Side-chain swaps in a minibinder against a DUF2586 family protein

Target, a DUF2586 family protein from Enterobacteriaceae: MTWPTVNVSQKNRFNGTTNDVERVILFVGYGDTNIGKTQSLNTDSDLDKALGDKDSLLKSIVAAAANNAGQNWFAYVHVLEQPDTEAEGYKPDEDWMSAVKQAQSVASVEGILLAFDTTDKATINRATEMRVTLQASFGRFIWFALAVGGPEKDEAWSDYVTRLAALQDGIASPGVQLVPRLWGIADAH

Starting binder, 64 residues: SKLEKILKKLQKIFYSIVFIYFFRYQRASRRGGEEEQLRLLEEFREINKIYIEILKKLVEIFEQ

Predicted starting complex, target first:
Amino acid sequence: MTWPTVNVSQKNRFNGTTNDVERVILFVGYGDTNIGKTQSLNTDSDLDKALGDKDSLLKSIVAAAANNAGQNWFAYVHVLEQPDTEAEGYKPDEDWMSAVKQAQSVASVEGILLAFDTTDKATINRATEMRVTLQASFGRFIWFALAVGGPEKDEAWSDYVTRLAALQDGIASPGVQLVPRLWGIADAH
Amino acid sequence: SKLEKILKKLQKIFYSIVFIYFFRYQRASRRGGEEEQLRLLEEFREINKIYIEILKKLVEIFEQ
């Protein structure tokens, strides 16, 4: 006797497969090593070789994730070249959006952390729209976690927390969420 | 400042929670379907709201 098809299709898209496989998660950020490549990382990975010897926000976030993941953690990373924001033809957010699309050819990415200090309302809106597009393409729930930088130079803490609250209030989807970074994670010591 | 020392400790705690939920999401059973994923994300969204409220309160206390 087989399980009712309706029950299976409602609970977990579990048609003909056992699917306790971990969801593929992706970190995206800037660096100077392995630019443009989507690579897997795990407990045994050498982060300096994968992400570069220089300090970077991406490496700090990946290191913090590894330190908090427990045993046998696994993720993908995509390194982007720091953009020249004054170059002719520069368009904000196009690089990470292209990286997320490219990563789909490597793995079925369902969770995405954007390790950028410059997350703003436009970035939130683009992530929300891309989530809809990716869910339509894969039939799966997509989560975007967006890093937000700390206070600007000369920004009062009260103004900063007001700005964070406004960004958070502008998010309608539980699948797009802020991860405020008050300082670099490596600088928290 | 005393505020900044407290905020650094709070950030470390918050990021530990972020990655606990991030990897719980990664490991959530697909048999629970999208309902389990949504529950985890709604819990995390509430934690973010609480975190921002705590930041507001600390700033109010130490910068008055």
């Amino acid at each position: 006797m087989t399980w009712p098809t309706v029950n299976v299709s409602q609970k977990n898209r579990f048609n003909g497969t056992t699917n306790d496989v971990e969801r593929v998660i992706l970190f995206v950020g800037y660096g100077d090593t392995n630019i443009g490549k989507t690579q897997s990382l795990n407990t045994d990975s050498d982060l300096d070789k994968a992400l570069g010897d220089k300090d970077s926000l991406l490496k700090s976030i990946v290191a913090a994730a590894a330190n908090n993941a427990g045993q046998n953690w696994f993720a993908y990373v995509h390194v982007l070249e720091q953009p020249d924001t004054e170059a002719e033809g520069y368009k904000p957010d196009e690089d990470w959006m292209s990286a997320v699309k490219q990563a789909q050819s490597v793995a079925s990415v369902e969770g995405i952390l954007l390790a950028f200090d410059t997350t703003d309302k436009a970035t939130i809106n683009r992530a929300t729209e891309m989530r809809v597009t990716l869910q339509a393409s894969f039939g799966r729930f997509i989560w975007f976690a967006l890093a937000v930088g700390g206070p600007e130079k000369d920004e009062a803490w009260s103004d900063y927390v007001t700005r964070l609250a406004a960004l958070q209030d502008g998010i309608a989807s539980p699948g797009v969420q802020l991860v405020p970074r008050l300082w670099g994670i490596a600088d928290a010591h | 400042s005393k505020l900044e020392k407290i905020l650094k400790k709070l950030q470390k705690i918050f990021y530990s929670i972020v990655f606990i939920y991030f990897f719980r999401y990664q490991r959530a059973s697909r048999r629970g379907g999208e309902e389990e994923q949504l529950r985890l994300l709604e819990e995390f969204r509430e934690i973010n709201k609480i975190y921002i409220e705590i930041l507001k309160k600390l700033v109010e206390i130490f910068e008055q």

The binder's two helices lay across a largely nonpolar site that included target Trp143, Val179 and Pro180 on strands. Target Trp157 and Trp183 marked one end, and the charged loop residues Glu22, Arg23 and Glu110 the other. All structures and binding changes were computed, not measured. Each candidate was made from the parent, the best design so far. Swapped residues are the binder's, and the residues they touched are the target's.

1. Tyr15→Trp, Ser16→Ala, Gln26→Leu and Ser29→Gly altered the first helix. Tyr15 had hydrogen-bonded to the Val179 backbone, Ser16 to Asn68, and Gln26 to the Arg23 and Phe74 backbones, while Ser29 grazed Arg23. With these swaps present, the binder's hold was predicted to tighten, and this became the parent. Trp15 reached Ile61 and bonded to the Pro180 backbone, Leu26 lay along target residues 23–25, and the Gly29 backbone bonded to Arg23. Added nonpolar burial may have outweighed the lost hydrogen bonds.

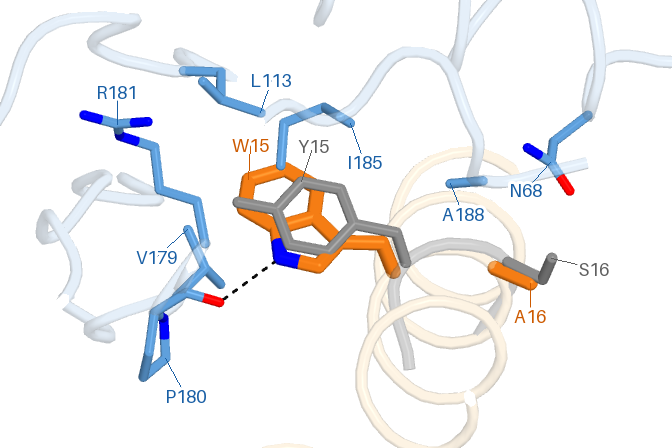
Tyr15→Trp and Ser16→Ala near target Asn68, Val179 and Pro180, with old side chains gray, new ones orange and target residues blue. In every panel, a dashed line is a polar contact in that particular model; some don't hold up in repeat predictions, and the text doesn't count them.

2. Leu3→Lys, Leu41→Ile, Ile52→Leu and Leu55→Met came next. Leu3 had touched Trp157, Leu41 Trp143 and Pro174, and Ile52 Leu164, Ala165 and Gln168, while Leu55 made only light contact. The swaps rendered the binder less potent in the prediction. Met55 met Leu164, but Lys3 left Trp157, Leu52 left Gln168, and Ile41 lacked the backbone hydrogen bond to Gln177. These losses probably added up.

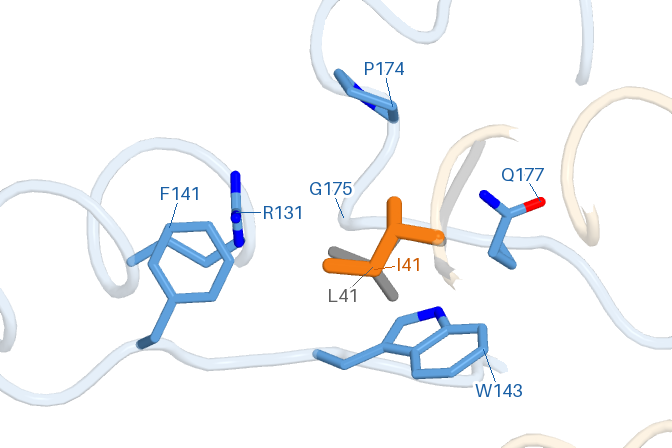
Leu41→Ile near target Trp143, Pro174 and Gln177.

3. This candidate carried Trp15→Tyr, Ala16→Thr, Phe23→Ile and Leu55→Met. Trp15 had spanned Ile61, Val179 to Arg181, and Ile185; Phe23 had met Ile25, Ala69 and Trp73; the others were peripheral. The result was modelled as a far looser binder than the parent. Tyr15 kept only Val179 and the Pro180 bond, and Thr16 and Ile23 had no stable partners. Closer contact from Met55 apparently could not replace the lost aromatic surface.

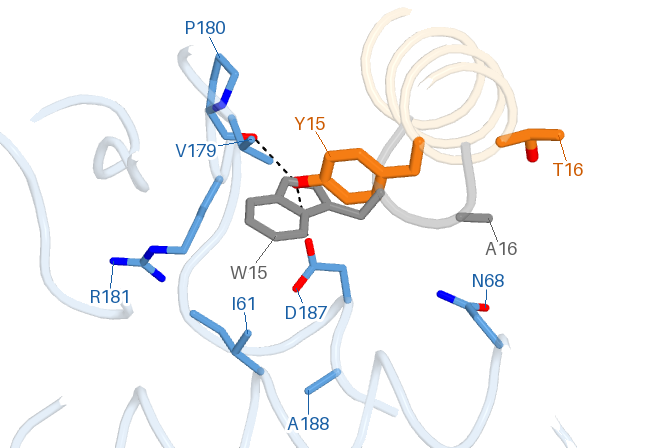
Trp15→Tyr and Ala16→Thr near target Ile61, Asn68 and Val179.

4. Lys12→Glu, Tyr25→Lys, Phe44→Met and Glu63→Trp were combined. Lys12 had touched Asp187 and Glu63 Trp157, while Tyr25 and Phe44 both leaned on Trp143. Introduced together, they were a large setback for predicted binding. Lys25 lost Glu110, Phe141 and Trp143, and Met44 retained only Gln177. Removing rings around target Trp143 was a plausible cause, and Asp187 may also have repelled Glu12.

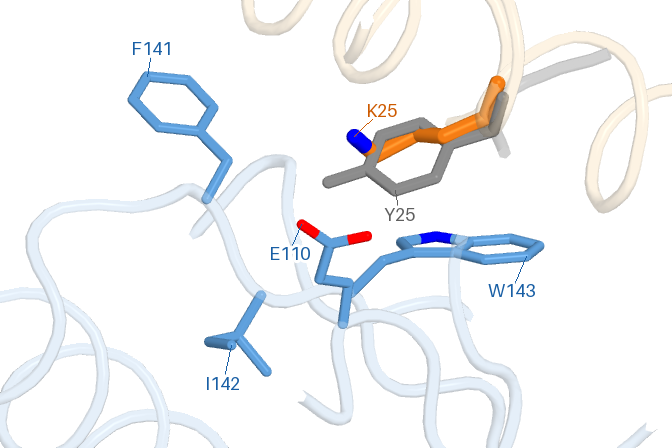
Tyr25→Lys near target Glu110, Phe141 and Trp143.

5. Phe14→Ser replaced a ring resting on Val179 and Pro180, and Glu34→Tyr an acid beside Phe141. The pair was expected to be detrimental to binding. Tyr34 still touched Phe141, but Ser14 made no lasting contact, suggesting that serine was too small and polar for that patch.

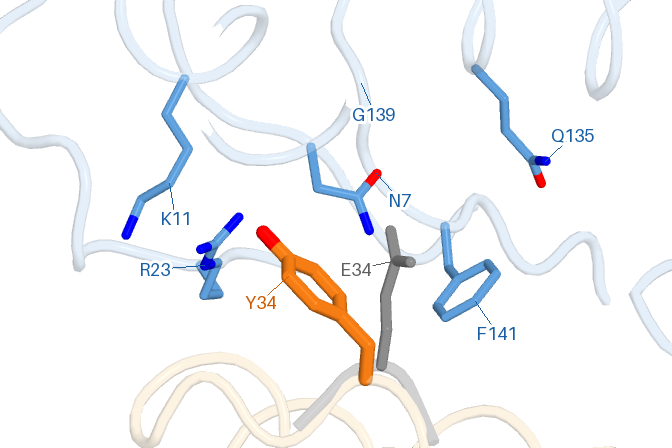
Glu34→Tyr near target Arg23, Gly139 and Phe141.

6. The swaps were Leu7→Ile, Leu26→Pro, Glu42→Arg and Val59→Ile. Leu7 had touched Trp157 and Trp183, Leu26 target residues 23–25, Glu42 Pro174, and Val59 Trp157, Ser158 and Val161. With these in place, the modelled hold loosened greatly. The pose shifted, Pro26 disengaged and Ile7 lost Trp183, while Ile59 kept its partners. Proline, which lacks a backbone NH, may have distorted the first helix.

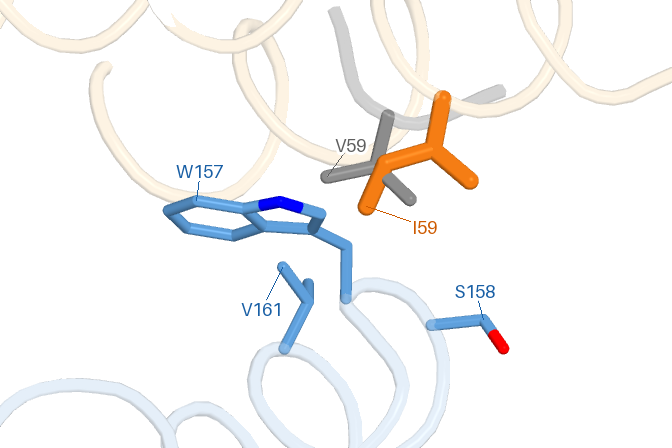
Val59→Ile near target Trp157, Ser158 and Val161.

7. Glu34→Arg and Asn48→Gln changed the second helix. Glu34 had touched Phe141, and Asn48 had hydrogen-bonded to Gln168 and the Leu178 backbone. The pair raised the binder's predicted potency, giving a new parent. Gln48 kept the same bonds. Arg34 added a salt bridge to Glu110 and a hydrogen bond to the Gly139 backbone, which probably outweighed its closeness to the positive target Arg23.

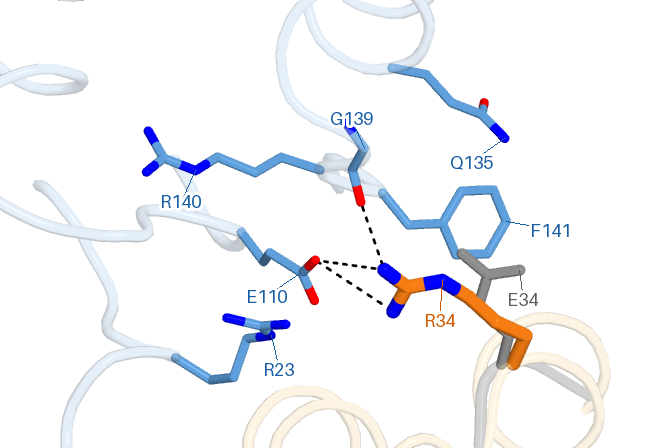
Glu34→Arg near target Arg23, Glu110 and Gly139.

8. Lys8→Arg and Gln37→Phe followed. Lys8 had rested on Trp183, and Gln37 had touched Phe141 and hydrogen-bonded to Glu110. This candidate was computed to bind far more loosely than the parent. Arg8 stayed on Trp183, while Phe37 met target Arg23 and Phe141 but could not bond to Glu110. A nonpolar ring may have been a poor neighbor for that carboxylate.

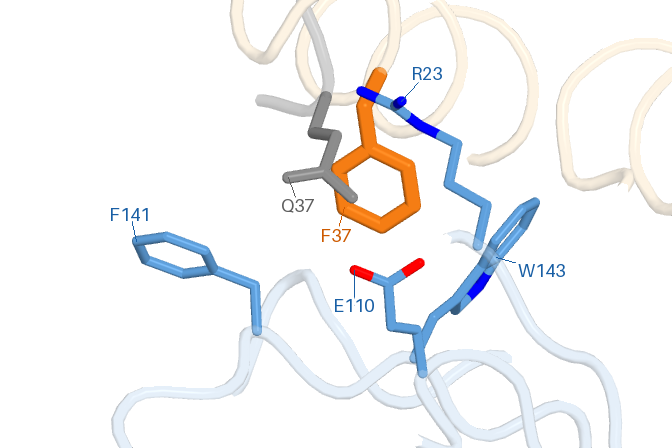
Gln37→Phe near target Arg23, Glu110 and Phe141.

9. Phe23→Arg was paired with Arg30→Lys. In this parent Phe23 touched only Ala69, and Arg30 bonded to the backbone of target Arg23. Once introduced, the swaps were a predicted improvement for binding and were carried forward. Binder Arg23 kept Ala69 and hydrogen-bonded to Asn68, while Lys30 met Asp20 and formed a salt bridge with Glu22. Either polar pairing could have explained the gain.

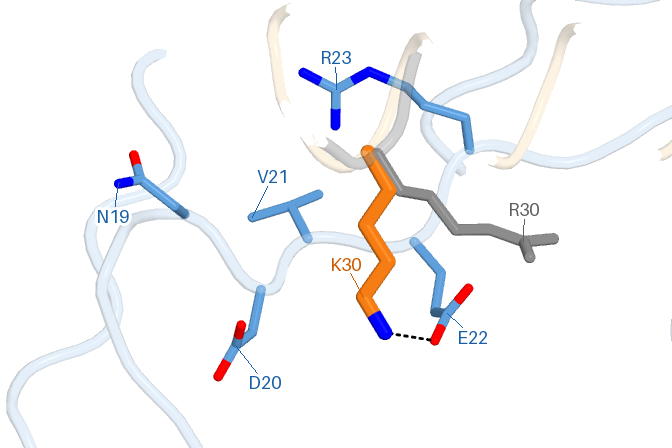
Arg30→Lys near target Asp20, Glu22 and Arg23.

10. Phe19→Lys and Arg34→Val were tested. Phe19 had covered Ile61, Ala64, Ala65 and Asn68 on a target helix, and Arg34 had engaged Glu110, Gly139 and Phe141. The prediction marked the pair as strongly detrimental to binding. Lys19 went to His189 instead, and Val34 kept only Phe141. Losing the nonpolar anchor and losing the salt bridge may both have mattered.

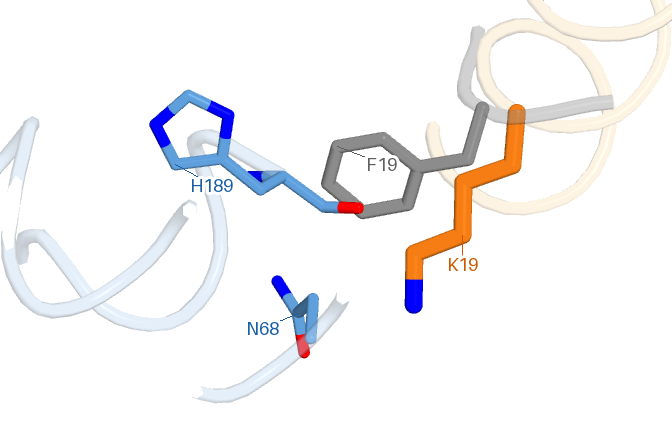
Phe19→Lys near target Asn68 and His189, with the old binder laid onto the new pose.

11. Glu42→Gln and Gln48→His replaced, respectively, a contact with Pro174 and a hydrogen-bond partner of Gln168 and Leu178. With both present, the predicted hold stayed about the same, and the parent was retained. Gln42 left Pro174, while His48 touched Gln168 and kept the Leu178 backbone bond. Position 42 appeared to contribute little, and histidine seemed an adequate donor at 48.

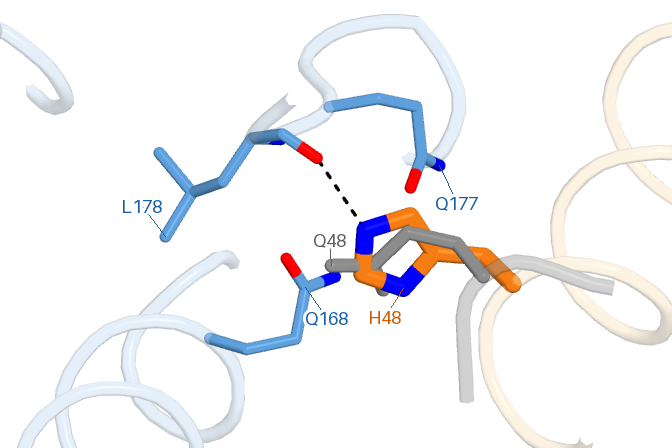
Gln48→His near target Gln168, Gln177 and Leu178.

12. This candidate combined Leu7→Ile, Ala16→Leu, Tyr21→Phe and Val59→Leu. Leu7 had touched Trp157, Leu182 and Trp183, Tyr21 Trp143, and Val59 the Trp157 helix, while Ala16 grazed Asn68. The swaps rendered the modelled binder less potent. Leu16 settled against Asn68 and Phe21 and Leu59 kept their partners, but Ile7 reached only Trp157. Isoleucine, branching nearer the backbone, perhaps fitted less well there.

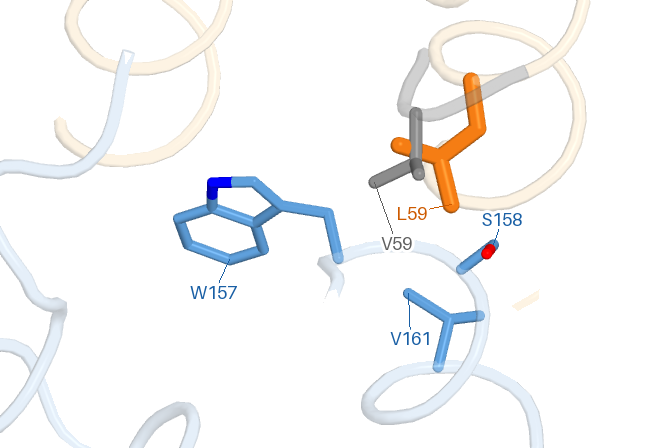
Val59→Leu near target Trp157, Ser158 and Val161.

13. Phe19→Leu and Phe44→Ala were evaluated. Phe19 had lain on the Ile61 helix, and Phe44 on Trp143, Gln177 and Val179. The result was a far looser predicted binder than the parent. Leu19 found no stable contact and Ala44 kept only Trp143, suggesting that nonpolar character was not enough without a ring's size.

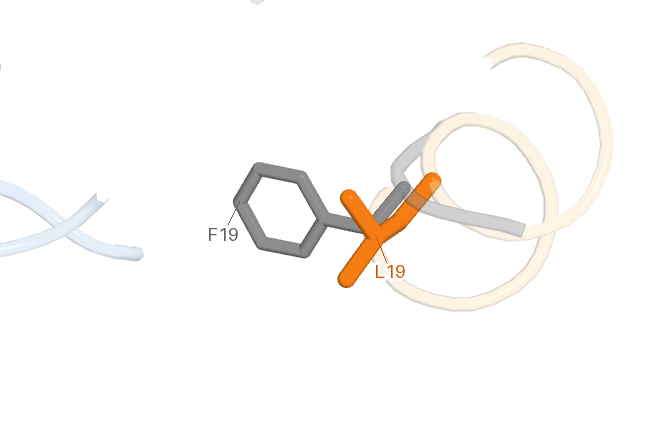
Phe19→Leu, with the old binder laid onto the new pose and no target residue near enough to draw.

14. Gln11→Phe, Tyr25→His, Lys30→Phe and Leu41→Ile came together. Gln11 had bonded to the Leu182 and Gly184 backbones, Tyr25 to the Phe141 backbone, and the Leu41 backbone to Gln177, while Lys30 paired with Glu22. In this binder they were a setback for computed binding. His25 kept tyrosine's partners, but the hydrogen bonds at 11 and 41 and the salt bridge at 30 disappeared, which likely accounted for the decline.

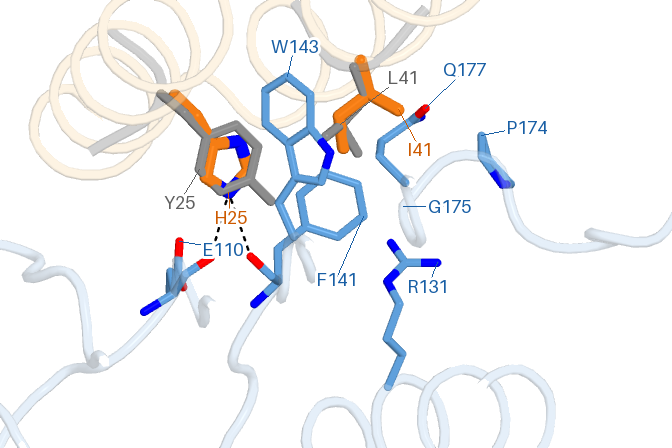
Leu41→Ile and Tyr25→His near target Glu110, Phe141, Trp143 and Gln177.

15. The swaps were Leu3→Gln, Leu26→Phe, Arg45→Met and Glu63→Lys. Leu3 and Glu63 had touched Trp157, Leu26 target residues 23–25 and Glu110, and Arg45 Pro174. Relative to the parent, they were expected to be very detrimental to binding. Met45 kept Pro174, Phe26 traded Glu110 for Gly111, and Gln3 and Lys63 both left Trp157. Uncovering that tryptophan or crowding position 26 may have been responsible.

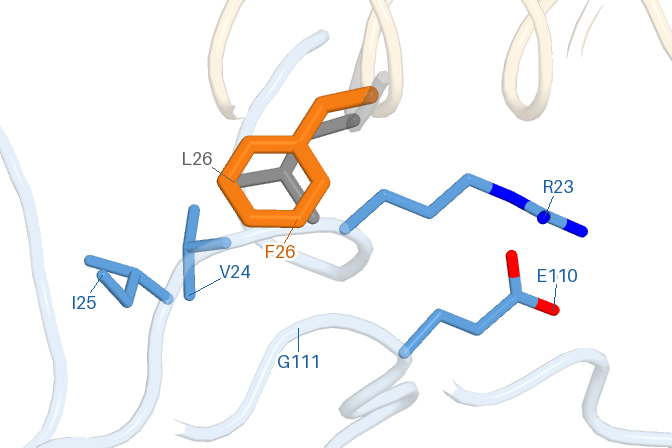
Leu26→Phe near target Arg23, Ile25, Glu110 and Gly111.

16. Glu42→Ser was paired with Leu55→Asp. Glu42 had touched Pro174, and Leu55 had skimmed Val161, Leu164 and Leu182. With these present, the hold was predicted to loosen. Ser42 left Pro174, and Asp55 only grazed Val161. Since candidate 11 had tolerated losing the contact at 42, a charge beside nonpolar residues was the likelier cause.

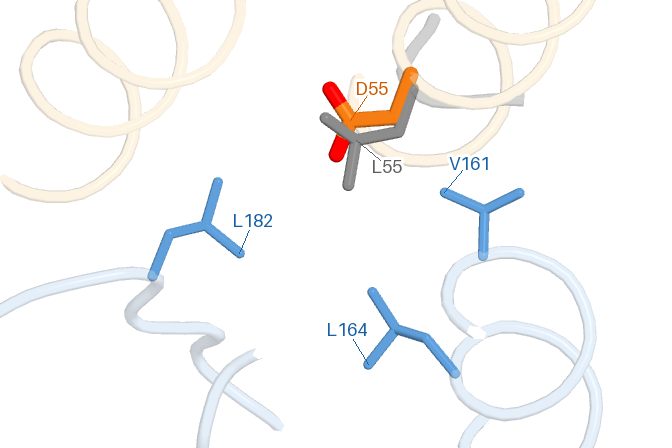
Leu55→Asp near target Val161, Leu164 and Leu182.

Candidate 9 was the best overall, with a confidently modelled interface and far better predicted binding than the start. It carried Tyr15→Trp, Ser16→Ala, Phe23→Arg, Gln26→Leu, Ser29→Gly, Arg30→Lys, Glu34→Arg and Asn48→Gln.

Final binder: SKLEKILKKLQKIFWAIVFIYFRRYLRAGKRGGREEQLRLLEEFREIQKIYIEILKKLVEIFEQ

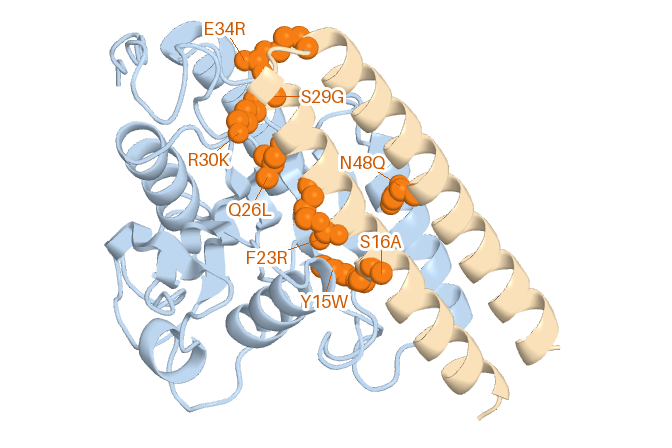
The final complex, with the target pale blue, the binder pale orange and side chains that differ from the start as orange spheres.

No swap was tested alone, so each position's preference is an inference. The predictions favored a broad aromatic core: binder Phe14 and Trp15 over target Val179 and Pro180, Phe19 on the target's Ile61 helix, and rings at 25 and 44 around target Trp143. Leucines suited binder positions 3 and 7, by target Trp157, and position 26, by target Ile25.

Around that core they favored matched polar groups: binder Gln11 and a donor at 48 for the target backbone, binder Arg23 for target Asn68, Lys30 for target Glu22, and Arg34 and Gln37 for target Glu110. They disfavored shrinking the core rings, replacing those polar partners with nonpolar side chains, isoleucine at 7 or 41, proline at 26 and an acid at 55.